The target is the RES domain-containing protein from Sharonstreetvirus.

Target sequence: MSKPIPLDPYVVEITRETEEDGFQQFSLVARFKVEAADYSIAEAIGRSLTQCLPMEYRTTYHVNAKDDEEI

Starting minibinder: SPARIALKNIKEGLEQILANKELNFDKIPESKEELRNPARNLAKLLIELAKESGGMSEKEIEEKFKKAEFKSRKDVIKTTIKVIEEILAKQ

All structures and effects on binding were computed, not measured.

The first variant changed P to A at position 2, in helix 1, and L to V at position 23, in the following loop. P2 had rested on target L7, and L23 on target V29 and P54. The pair was predicted to destabilize the complex relative to the starting design, which remained the reference. Both replacements kept those partners and V23 added target L53, but binder I28 and E30 left target M55, suggesting a disturbed loop.

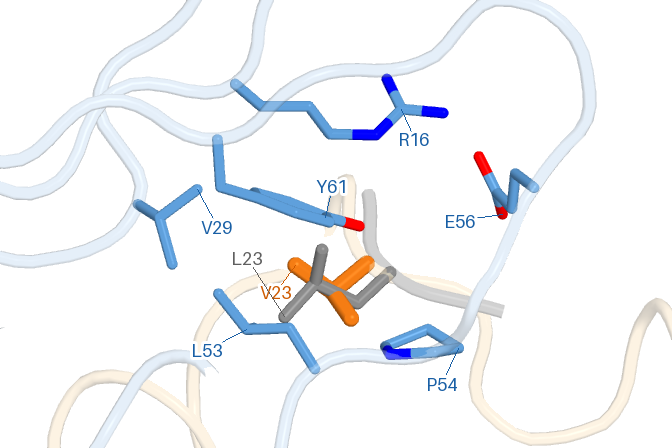
L to V at position 23 (old side chain gray, new orange), with target V29, L53 and P54 in blue. Only one of the repeated predictions is pictured each time, with dashes for its possible hydrogen bonds; only those that persist from model to model count as bonds in the text.

Next came G to L at position 13, in helix 1, and N to H at loop position 20. G13 had grazed target A30, F32 and L49, while N20 hydrogen-bonded to the target backbone at L28 and V29. Strong destabilization was predicted. L13 packed against all three neighbors, but the bond to V29 disappeared, as did one from binder Q16 to target R31. The added bulk may have pried the helix from the target strand.

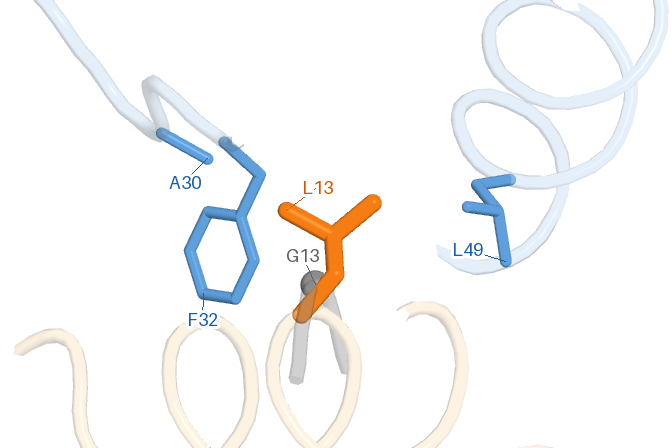
G to L at position 13, with target A30, F32 and L49.

N to Y at position 9, in helix 1, was paired with R to L at position 73, in helix 4. Both original residues hydrogen-bonded to the target backbone, N9 at K33 and E35, and R73 at Q51 and L53. This was predicted to destabilize the complex greatly. Y9 lay against target K33 and V34, and L73 against P54, but such packing apparently could not replace the hydrogen bonds.

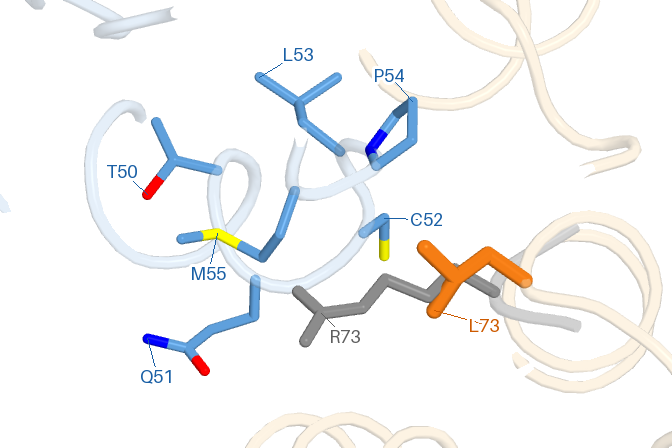
R to L at position 73, with target Q51, C52, L53 and P54.

Another variant changed I to P at position 17, where helix 1 met target L49 and L53, and E to K at position 30, where the loop met target M55. The predicted complex was much less stable. P17 traded target L49 for V29, and K30 found no lasting partner. Proline, lacking a backbone NH, probably distorted the helix.

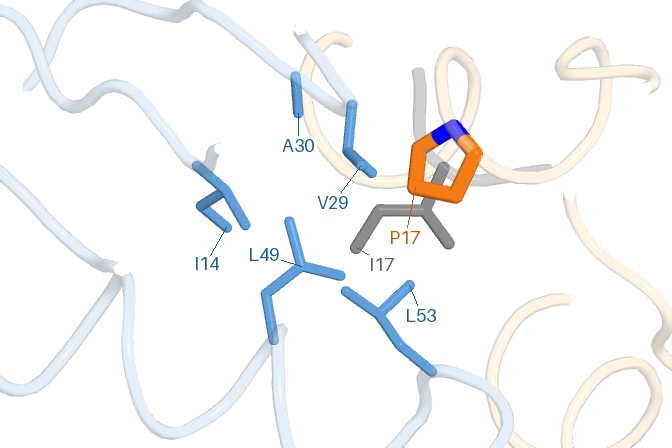
I to P at position 17, with target V29, L49 and L53.

I to T at position 17 altered the same site, alongside I to P at position 28, whose loop side chain had covered target M55, E56 and Y57. Again the prediction was a large destabilization. T17 also exchanged target L49 for V29, and P28 had no steady contact. Both replacements at 17 may have been too small to reach L49, though neither was tested alone.

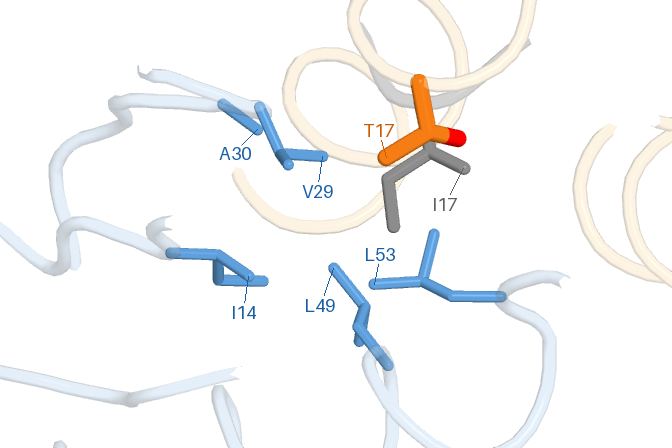
I to T at position 17, with target V29, L49 and L53.

Within helix 1, I to Y at position 5 accompanied I to M at position 10. I5 had leaned on target E35, and I10 had brushed target I45 and L49. Predicted stability was essentially unchanged, and the reference stayed. Y5 added target L7 and M10 settled against L49, so there seemed to be room for larger residues, with little reward.

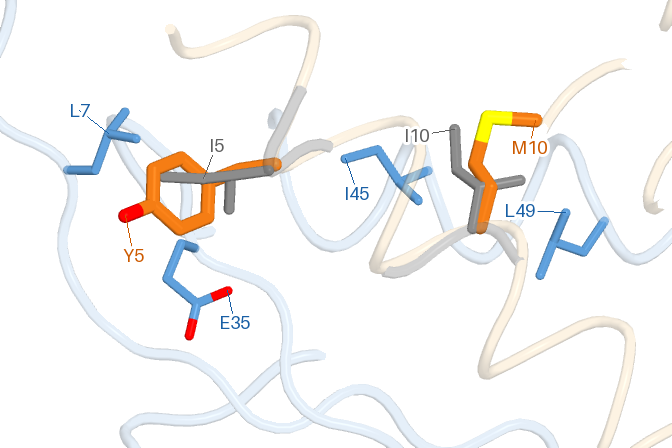
I to Y at position 5 and I to M at position 10, with target L7, E35, I45 and L49.

F to W at loop position 25, which faced target P54, came with R to Q at position 73, the donor to the target's Q51 and L53 backbone. Together they were predicted to destabilize the complex severely. W25 kept P54 and Q73 still touched target C52, but the hydrogen bonds and binder I28's packing vanished. Glutamine may have been too short to reach those carbonyls.

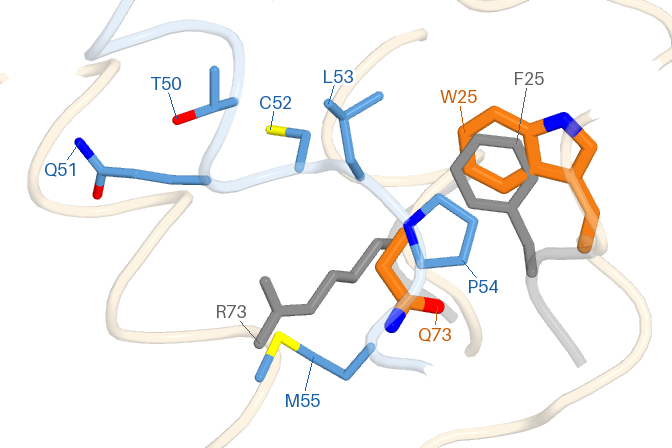
R to Q at position 73 and F to W at position 25, with target Q51, C52, L53 and P54.

Then came I to L at position 5, beside target E35, and L to M at position 23, beside target V29 and P54. The complex was predicted to lose stability. Those contacts survived and M23 added target L53, but binder I28 came away from target M55 through Y57, perhaps because the loop rearranged.

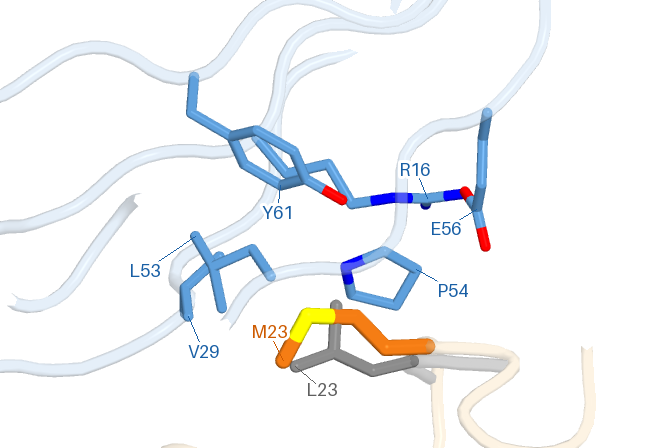
L to M at position 23, with target V29, L53 and P54.

K to I at position 8 and Q to E at position 16 both lay in helix 1. K8 had no consistent partner, while Q16 touched target A30 and hydrogen-bonded to the R31 backbone. This variant was predicted to stabilize the complex and became the reference, carrying both changes forward. I8 stayed off the target and E16 kept only the A30 contact, so the contacts did not explain the gain. Longer-range attraction between E16 and target R31 was one possibility.

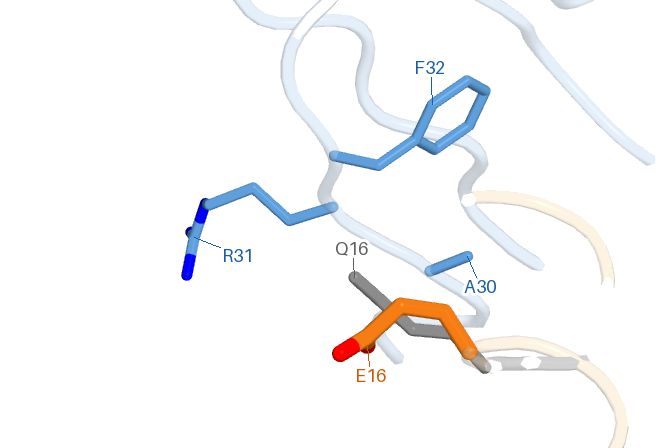
Q to E at position 16, with target A30, R31 and F32.

On that background, P to I at position 2 and P to S at position 38, in helix 2, replaced prolines touching target L7 and Q51, respectively. Destabilization was predicted. I2 retained L7 and S38 hydrogen-bonded to the Q51 backbone, but binder I5 lost target E35 and binder L42 lost target C52. The rigid prolines may have helped position their helices.

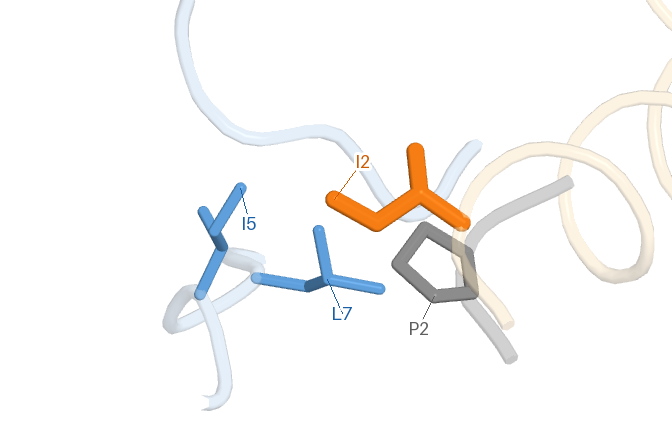
P to I at position 2, with target I5 and L7.

In helix 2, P to H at position 38 joined L to I at position 42, at the contacts with target Q51 and C52. These too were predicted to destabilize the complex. I42 held C52, but H38 only skimmed Q51, and binder N41 lost its hydrogen bond to that glutamine, a plausible source of the cost.

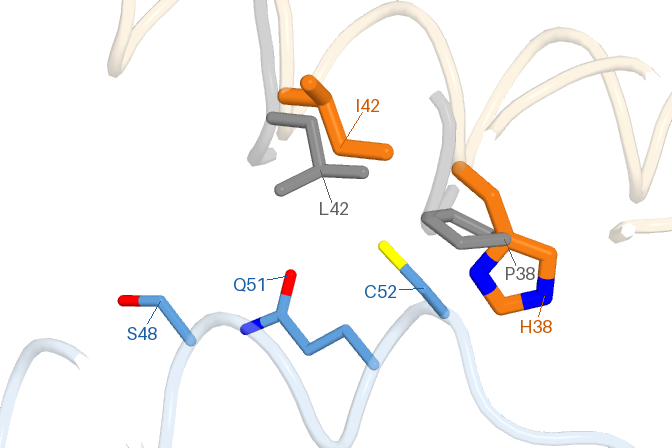
L to I at position 42 and P to H at position 38, with target S48, Q51 and C52.

I to F at position 28 was combined with V to A at position 76, in helix 4. I28 had spanned target M55 through Y57, while V76 scarcely reached target C52. Predicted stability fell. F28 missed Y57, A76 had no steady contact, and binder E30 slipped off M55. The aromatic ring may have fitted this stretch less well.

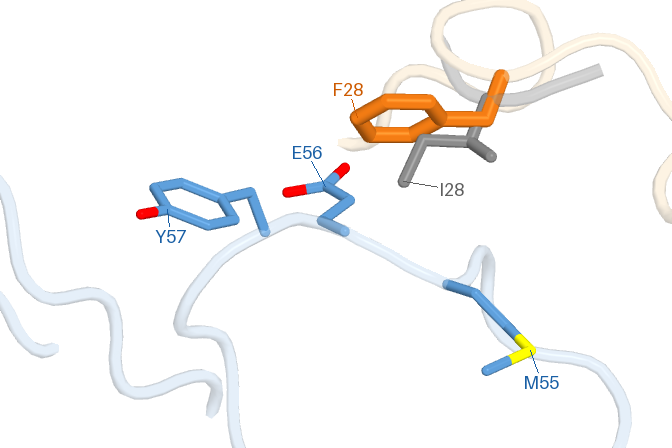
I to F at position 28, with target M55, E56 and Y57.

L to V at position 23, next to target V29 and P54, returned with R to K at position 73, which bonded to the target's Q51 and L53 backbone. The predicted effect was about neutral, leaving the reference in place. V23 kept only P54, but K73 preserved both bonds, suggesting that another long, positive donor could serve. Loop contacts with target M55 and Y57 disappeared here too, so their loss alone could not explain the earlier setbacks.

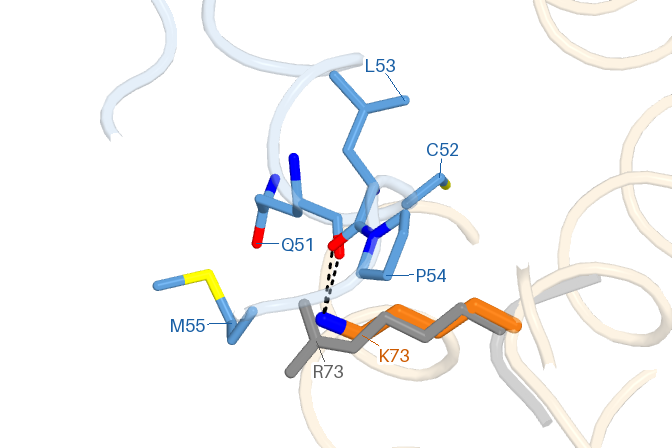
R to K at position 73, with target Q51, C52 and L53.

N to D at loop position 24 came with I to A at position 77, in helix 4. N24 had lightly touched target P54 and E56, and I77 sat against target C52. The changes were predicted to stabilize the complex, and both entered the reference. D24 remained peripheral and A77 still met C52, now joined by binder L14. Binder R73 packed against target L53 instead of hydrogen-bonding to it. The smaller alanine possibly let the helices settle around C52.

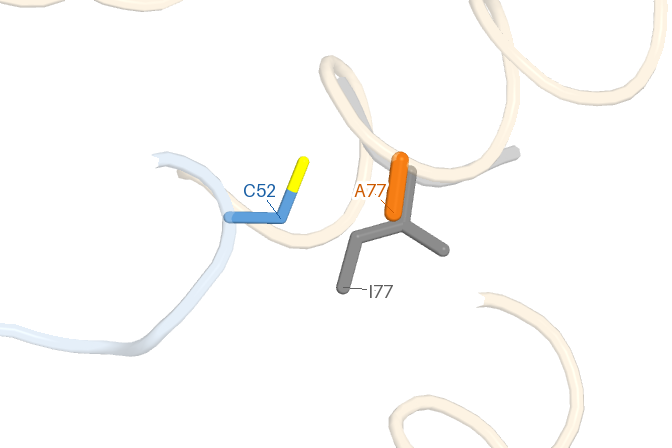
I to A at position 77, with target C52.

I to D at position 10 and F to M at position 25 replaced residues that, in this reference, packed against target L49 and P54, respectively. A large loss of stability was predicted. Both new side chains made only glancing contact, and binder L23 also left P54. A carboxylate beside hydrophobic target I45 and L49 was probably costly, and losing the ring at 25 may have added to the penalty.

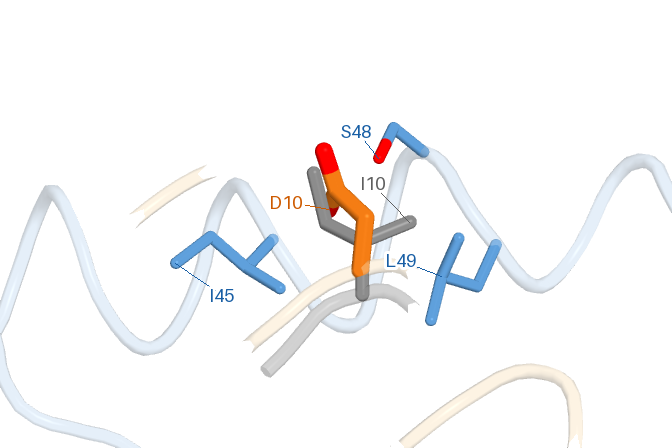
I to D at position 10, with target I45, S48 and L49.

I to W at position 10, over target L49, was tried with L to Q at position 45, where helix 2 just reached target S48. The variant was predicted neither to stabilize nor to destabilize the complex appreciably, and was not kept. W10 spread across target I45, S48 and L49, and Q45 hydrogen-bonded to S48. Binder L42 lost target C52, perhaps offsetting those gains.

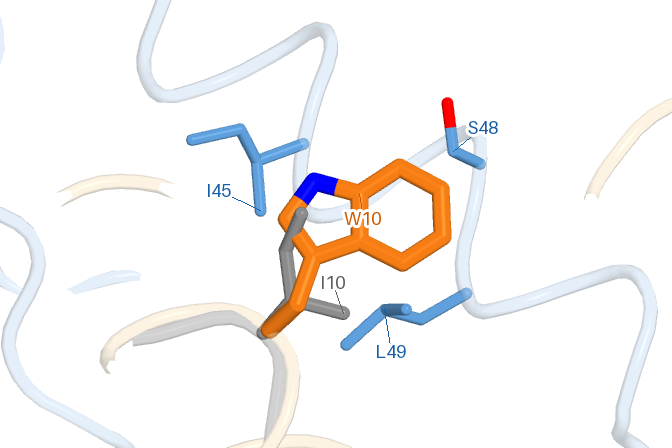
I to W at position 10, with target I45, S48 and L49.

The best design, predicted to form a far more stable complex than the start and with a confidently modelled interface, carried I8, E16, D24 and A77: SPARIALINIKEGLEEILANKELDFDKIPESKEELRNPARNLAKLLIELAKESGGMSEKEIEEKFKKAEFKSRKDVAKTTIKVIEEILAKQ

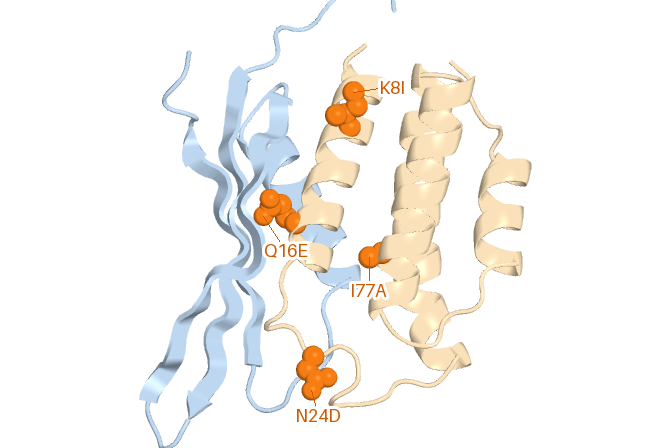
The final complex, with the target pale blue, the binder pale orange and the changed side chains as orange spheres.

Against this target, the predictions favored hydrogen bonds to exposed backbone combined with hydrophobic packing. On the binder, that meant asparagines at 9 and 20 along the target strand, a long, positive donor at 73 for the backbone of target Q51, and P38 and N41 beside that same residue. Target L49 and L53 were best covered by binder I17, helped by L14 and a hydrophobic residue at 10, where size mattered little. Binder L23, an aromatic ring at 25 and I28 suited the target loop from P54 to Y57. The gains came from I8 with E16 and from D24 with A77, and could be credited only to those pairs. With the same caution about paired changes, the predictions disfavored bulk at 13, aspartate at 10, proline or threonine at 17, replacing the prolines at 2 and 38, and giving up the backbone bonds at 9, 20 and 73 for packing alone.